Designing a nanobody against an Arm DNA-binding domain-containing protein

The target, an Arm DNA-binding domain-containing protein from Pseudomonadota: MLTNLALKALKPEPKPYKKSDGGGLFILVEANGSKLWRFTYRHKGKQKLLSGGRFPQVSLVEARAWREMMKHQLALGLDPSEERRKEAEATSVGEGSSFEDVAREWLEARMLS

The starting nanobody: QVQLQESGGGLVQAGGSLRLSCAASGRTYTLFSMGWFRQAPGKEREFVAAIKIYDDSTNYADSVKGRFTISRDNAKNTVYLQMNSLKPEDTAVYYCAASTRPGSDFSPNYWGQGTQVTVSS

The two are predicted to dock like this:
């Protein structure tokens, strides 16, 4: 389980690394110092990954709430990645739902086997 | 996807009160936060208030703090803006807005059609 203190203390390293908060939520620390929330899950036998924004703009409490929202969608039989893609198609192009973000998430999920 | 429908706008005298409502329908399980923006004629749309669905925490523009209160009902799909001590400068079209992404910033990706609020002197 992460804490706000631990999150603030994470430092960039030459290669990106991750720290888990459990339940599929982790923080990705990039070499440039960005701290990015990610949620990983399995759906119909496939590993999937979603972006949850940047720490500290997205707090630990907010990221955990976001994880629970994604788990609720899964409990309803929905795929959170597909729900995000449908939302992007139904609305004007938004900063958080671009095709590039979805494609990167699929690539990253494949790499996390 | 998500539809937002505002109601409760109208004409009110300065010093008066008005309560706006916004009902969300459709894929409401995707919503992280809801709130209000307003736009006066000839001005840019400005933030008014927001509420986070998961803990009901609120945030307000400085110009409305102490006069406006955002809330949700127990059904979780409707938000309200209670506007007290109204001033002529509160005259604007008020838009309900919603976001599907987490974060401290309220960055909406769904918008209502707007409801007119006119405050006469």
């Amino acid at each position: 389980m992460l804490t706000n203190l631990a999150l603030k203390a994470l430092k960039p390293e030459p290669k990106p690394y991750k720290k888990s908060d459990g339940g599929g939520l982790f923080i990705l620390v990039e070499a440039n110092g960005s701290k990015l929330w990610r949620f990983t899950y399995r759906h119909k036998g496939k590993q999937k990954l979603l972006s949850g924004g940047r720490f500290p703009q997205v707090s630990l409490v907010e990221a955990r709430a976001w994880r629970e929202m994604m788990k609720h969608q899964l409990a309803l039989g929905l795929d959170p990645s597909e729900e995000r893609r449908k939302e992007a198609e139904a609305t004007s192009v938004g900063e958080g739902s671009s095709f590039e973000d979805v494609a990167r998430e699929w690539l990253e999920a494949r790499m996390l086997s | 996807q998500v539809q937002l429908q505002e109601s409760g706008g109208g004409l009110v005298q300065a010093g008066g009160s008005l309560r706006l409502s916004c009902a969300a329908s459709g894929r409401t399980y995707t919503l992280f936060s809801m709130g209000w923006f307003r736009q006066a004629p000839g001005k840019e749309r400005e933030f008014v208030a927001a509420i986070k669905i998961y803990d009901d925490s609120t945030n307000y523009a400085d110009s409305v703090k102490g006069r406006f209160t955002i809330s949700r009902d127990n059904a979780k799909n409707t938000v309200y803006l209670q506007m007290n001590s109204l001033k002529p400068e509160d005259t604007a079209v008020y838009y309900c807005a919603a976001s599907t992404r987490p974060g401290s910033d309220f960055s909406p990706n769904y918008w209502g059609q707007g409801t007119q609020v006119t405050v006469s002197s």

The site is mostly helical, running from target Val61 to Ala90, with loop residues Gln57, Val58 and Leu78 alongside. It mixes nonpolar side chains such as Trp66 and Met69 with the acidic Glu62, Glu83 and Glu87. Numbering is sequential along each chain, not by an antibody scheme.

All structures and binding effects here are computed predictions, not experimental findings. Each round changes the nanobody and compares the result with the running best, initially the starting design.

Round 1 makes Thr100Ser and Arg101Asn in CDR3, and the modelled interaction gets weaker. Thr100 rested against target Glu87, while Arg101 had no steady partner. The variant cannot be placed reliably, so the lost methyl group and the lost charge both remain possible causes.

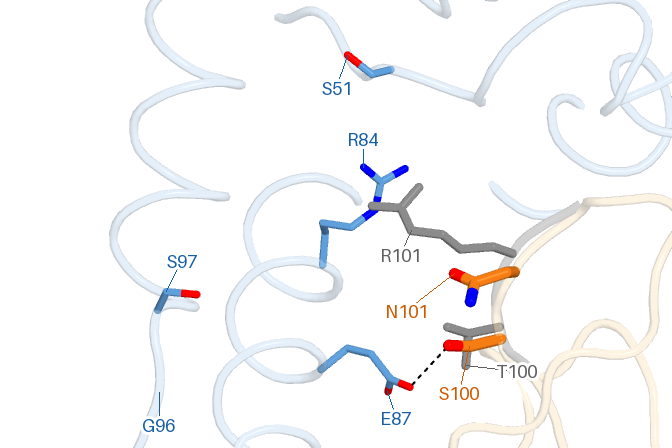
Thr100Ser and Arg101Asn near target Arg84 and Glu87, with old side chains gray, new ones orange and target residues blue. In every panel, a dashed line is a polar contact in that particular model; only those that persist from model to model count as bonds in the text.

In round 2, Ser104Gly and Tyr110His, both in CDR3, are predicted to be harmless but bring no gain, so neither is kept. Glycine preserves the backbone-to-backbone hydrogen bond with target Gln57, though serine's additional bond goes. Histidine gives up tyrosine's contact with target Thr91 but stays against Glu87 and hydrogen-bonds to it.

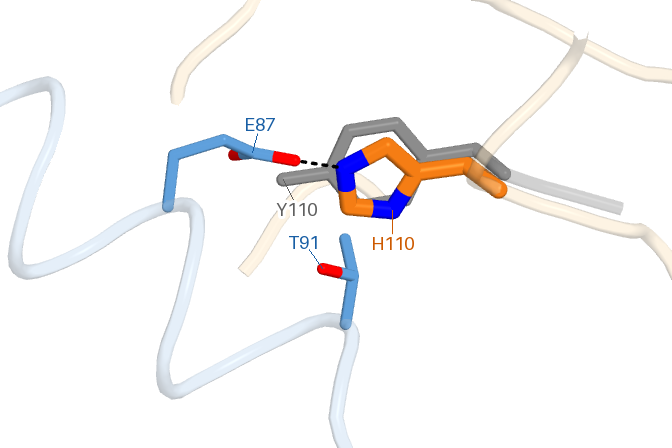
Tyr110His with target Glu87 and Thr91.

Round 3 tests Tyr29Met in CDR1, which is predicted to be harmful. The tyrosine lay against target Gln73 and Leu78 and hydrogen-bonded to Glu83. Methionine has neither ring nor hydroxyl, which may explain why no dependable pose emerges.

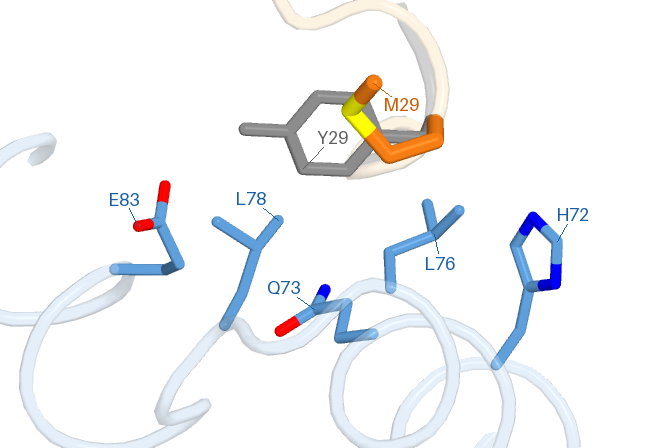
Tyr29Met with target Gln73, Leu78 and Glu83.

With Tyr29Leu and Tyr110Asn in round 4, the modelled interaction weakens. Leucine touches target Leu76 in place of tyrosine's partners. Asn110 hydrogen-bonds to target Glu87 but lacks the old ring's packing, and binder Arg27 now sits near the like charge of target Lys86. Either change could be responsible.

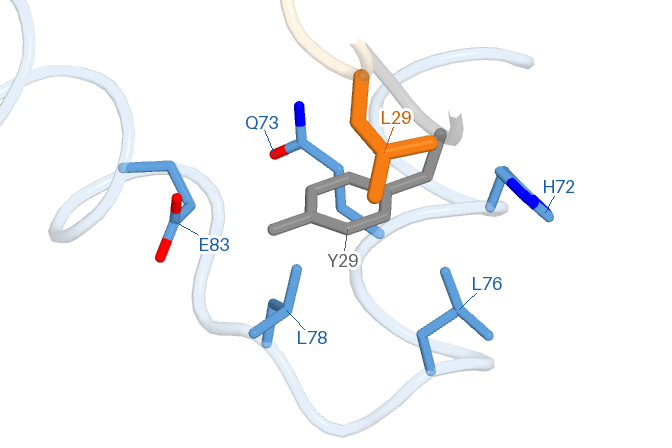
Tyr29Leu with target Gln73, Leu76, Leu78 and Glu83.

Arg27Tyr, the CDR1 change of round 5, is predicted to be harmful. Arginine formed a salt bridge with target Glu83 and a hydrogen bond to its backbone. A neutral ring cannot supply that charge pairing, and the variant's placement is uncertain.

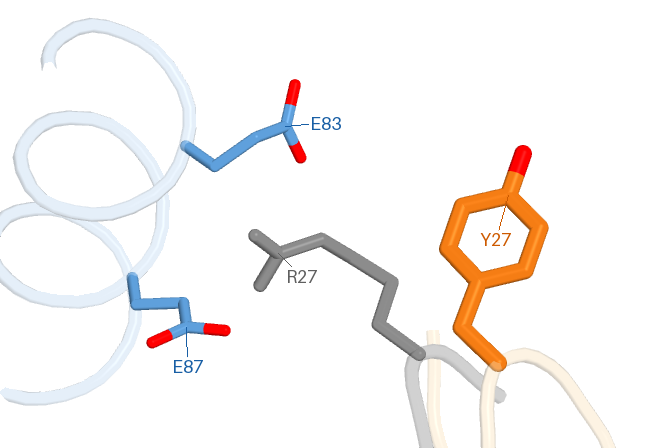
Arg27Tyr with target Glu83 and Glu87.

Round 6 introduces Tyr54Asp in CDR2, and the modelled interaction gets much weaker. The ring covered target Glu62 and Ala65, whereas the variant has no reliable pose. Aspartate probably both removes packing surface and brings a negative charge near Glu62.

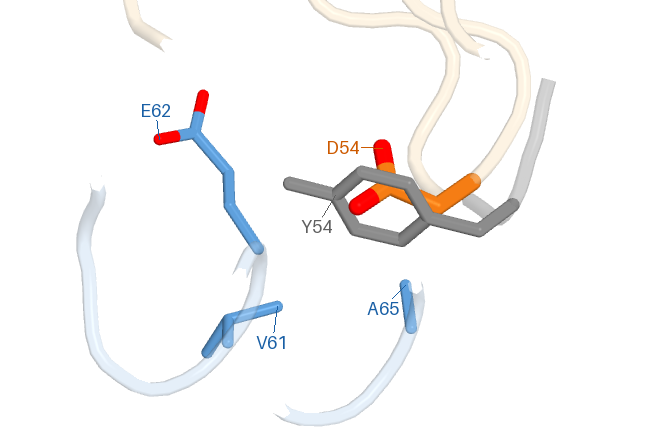
Tyr54Asp with target Val61, Glu62 and Ala65.

Round 7 combines Arg27Gln and Ser104Pro, and the modelled interaction gets stronger. Gln27 has no steady contact, so the bridge to target Glu83 is gone. Proline, which lacks a backbone NH, leans on target Gln57 instead of hydrogen-bonding to it. The pose shifts: binder Tyr29 leaves target Leu78 and Glu83 for Met69 and His72, and binder Thr30 also reaches Met69. New packing may outweigh the lost bonds, but neither change can be credited alone. This becomes the running best.

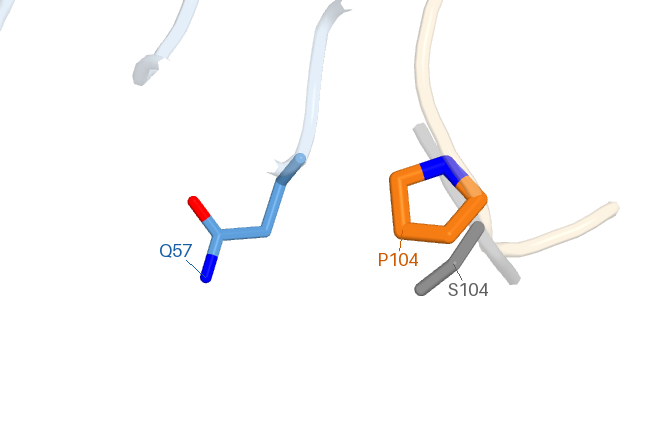
Ser104Pro with target Gln57, the old binder laid onto the new pose.

In round 8, Leu31Ile in CDR1 and Pro102Val in CDR3 are predicted to be very harmful. Leu31 had no steady contact, while Pro102 sat against target Val58 and Glu62. The variant finds no convincing pose. Proline's rigidity may support the loop, although the isoleucine could also matter.

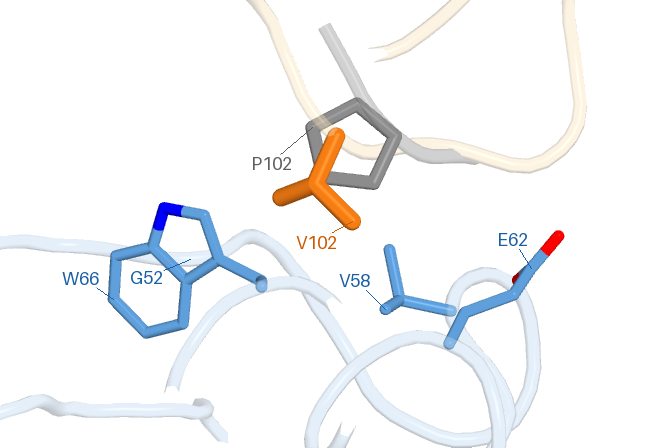
Pro102Val with target Val58, Glu62 and Trp66.

Gly103Tyr and Tyr110Arg, in round 9, make the modelled interaction far weaker. The backbone of Gly103 hydrogen-bonded to target Glu62, and Tyr110 both touched and hydrogen-bonded to target Glu87. A ring may not fit where glycine approaches so closely, but with two changes and no trustworthy pose, this is only an inference.

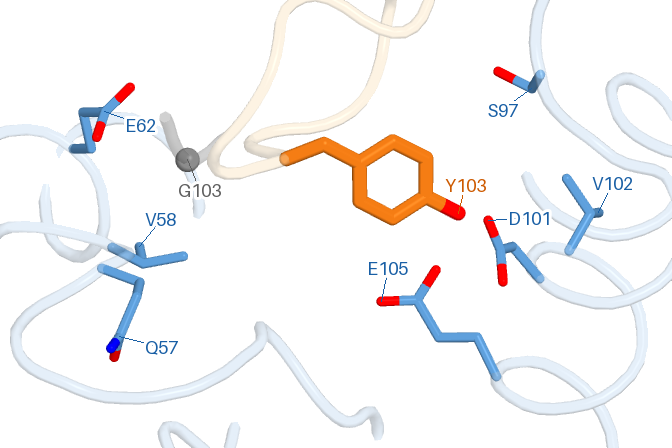
Gly103Tyr with target Gln57, Val58 and Glu62, the variant laid onto the earlier design's pose.

Round 10 pairs Pro102Val with Ser107Arg in CDR3, and is predicted to be very harmful. Ser107 had no steady partner, and the variant cannot be placed with confidence. Replacing the proline beside target Val58 and Glu62 is the feature shared with round 8, which casts suspicion on it without isolating it.

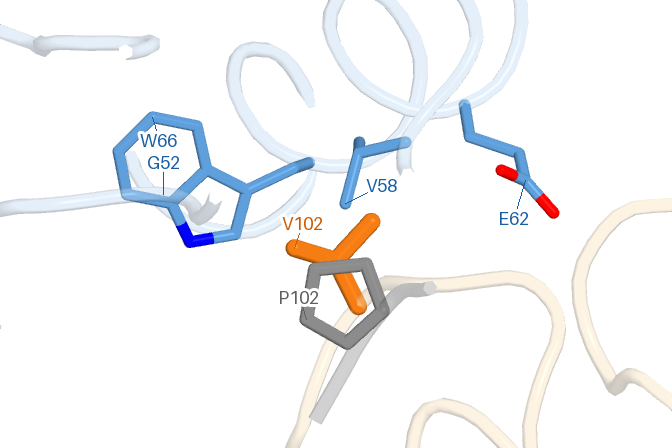
Pro102Val with target Gly52, Val58, Glu62 and Trp66.

Under Tyr29Gln, in round 11, the modelled interaction gets weaker. Tyrosine spanned target Met69, His72 and Gln73, but glutamine meets only Leu76. The pose moves, taking binder Thr30 off Met69 and bringing binder Arg101 against the similarly charged target Arg84. A flexible amide seems a poor substitute for the broad ring.

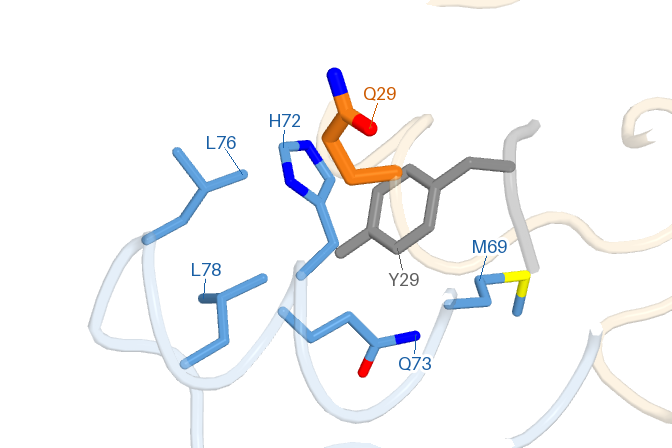
Tyr29Gln with target Met69, His72, Gln73 and Leu76.

Round 12 makes Lys52Ile in CDR2 together with Pro104Ser, a pair predicted to be helpful. Lysine's salt bridge with target Glu62 disappears, and isoleucine only grazes Glu62 and Ala65. Serine restores the hydrogen bonds to the backbone of target Gln57. In the shifted pose, binder Tyr29 trades target Met69 and His72 for Leu76, Leu78 and a backbone hydrogen bond to Gln73. This round cannot separate the changes, and both enter the running best.

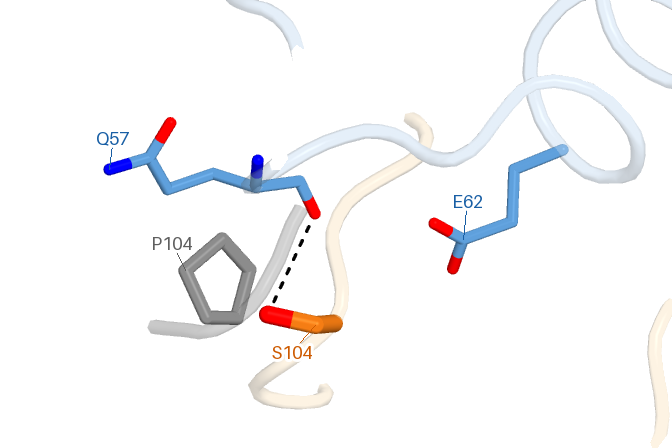
Pro104Ser with target Gln57 and Glu62.

Tyr54Thr and Gly103Ile follow in round 13, and the modelled interaction weakens sharply. Tyr54 lay across target Ala65, Glu68, Met69 and His72, hydrogen-bonding to the last, while Gly103 just brushed target Gln57, Val58 and Glu62. No reliable pose remains. Threonine is probably too short to cover that surface, and isoleucine may crowd the loop.

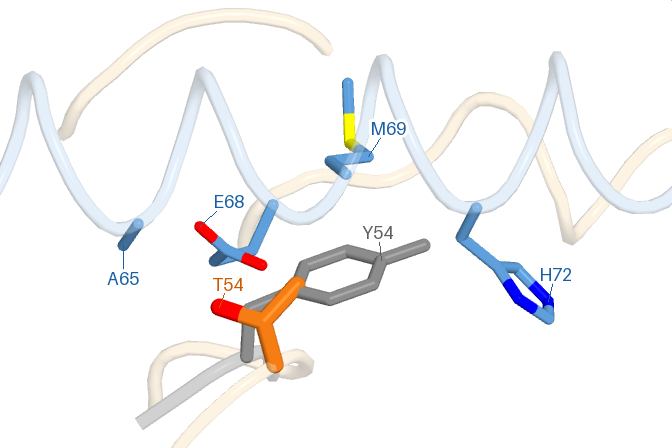
Tyr54Thr with target Ala65, Glu68, Met69 and His72.

Round 14, with Leu31Lys and Tyr54Ile, is predicted to be very harmful. Leu31 made only a glancing contact with target Met69, so losing Tyr54's broad contact looks the likelier cause, though the new charge may contribute. Isoleucine is nonpolar but lacks the ring's reach, and the variant's position is unresolved.

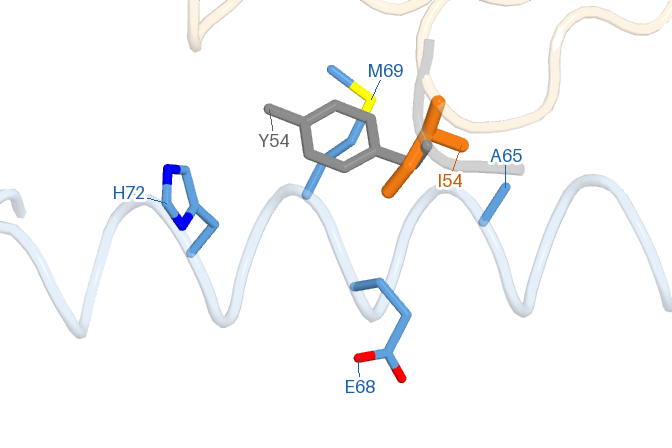
Tyr54Ile with target Ala65, Glu68, Met69 and His72.

In round 15, Tyr29Leu and Ser104Lys leave the modelled interaction much weaker. Leucine keeps the backbone bond to target Gln73 and touches Leu76 and Leu78, but loses Glu83. Lysine keeps the backbone-to-backbone bond with target Gln57 but not serine's additional bond. Binder Tyr54 slips off target Met69 and His72, and a new salt bridge from binder Arg101 to target Asp101 apparently does not compensate.

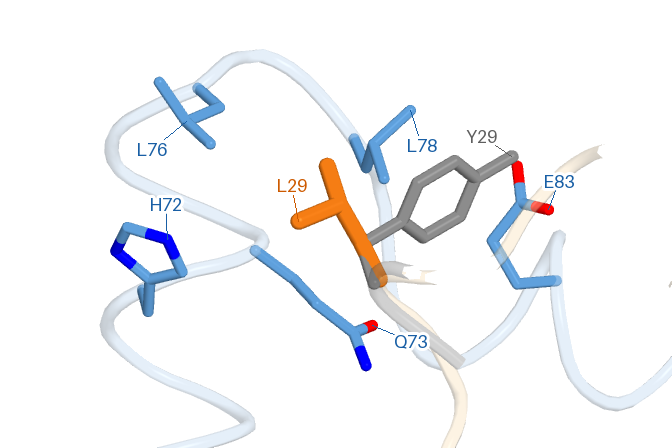
Tyr29Leu with target Gln73, Leu76, Leu78 and Glu83.

Round 16 makes Gln27Arg, and the modelled interaction gets stronger. Where glutamine had no steady partner, arginine forms salt bridges with target Glu83 and Glu87 and hydrogen-bonds to the backbone of Glu83. Its long, positive side chain plausibly suits this acidic patch, even though binder Ser104 loses its additional bond to target Gln57. The change is kept.

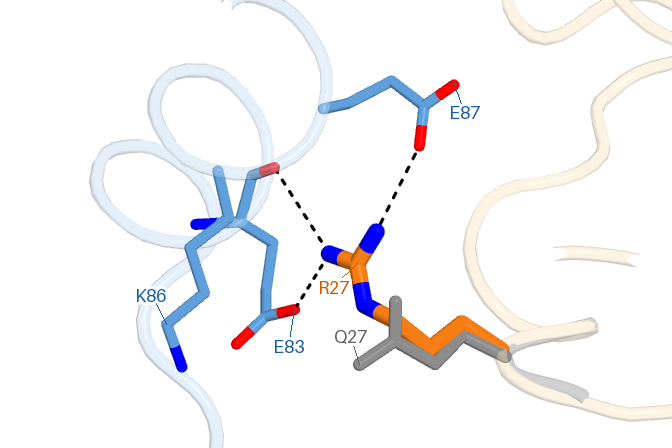
Gln27Arg with target Glu83, Lys86 and Glu87.

The best design overall is that of round 16: QVQLQESGGGLVQAGGSLRLSCAASGRTYTLFSMGWFRQAPGKEREFVAAIIIYDDSTNYADSVKGRFTISRDNAKNTVYLQMNSLKPEDTAVYYCAASTRPGSDFSPNYWGQGTQVTVSS

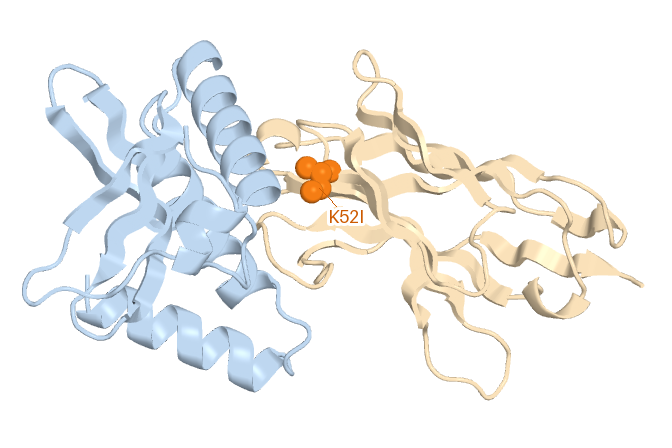
The final complex, with target pale blue, binder pale orange and side chains that differ from the start as orange spheres.

This design has a confident pose and a far stronger modelled interaction than the start. Positions 27 and 104 have returned to their original residues, so Lys52Ile alone accounts for the difference. Isoleucine's own light contacts do not explain the gain. It may instead let binder Tyr54 settle more broadly along the target helix.

The predictions favor tyrosines at binder positions 29 and 54, the first spanning target Gln73, Leu76, Leu78 and Glu83, the second covering Ala65, Glu68, Met69 and His72. They favor arginine at 27, facing target Glu83 and Glu87, and isoleucine over lysine at 52, despite the lost salt bridge. Binder Phe32, never varied, rests against target Glu62, Ala65, Trp66 and Met69.

In CDR3, the evidence comes from paired changes. It supports keeping Pro102 against target Val58 and Trp66, a small Gly103, a backbone hydrogen bond from position 104 to target Gln57, and Thr100 and a hydrogen-bonding ring at 110 beside target Glu87. The predictions argue against nonaromatic replacements at 29 or 54, particularly an acidic residue at 54, and more tentatively against bulk at 103 or losing the proline at 102.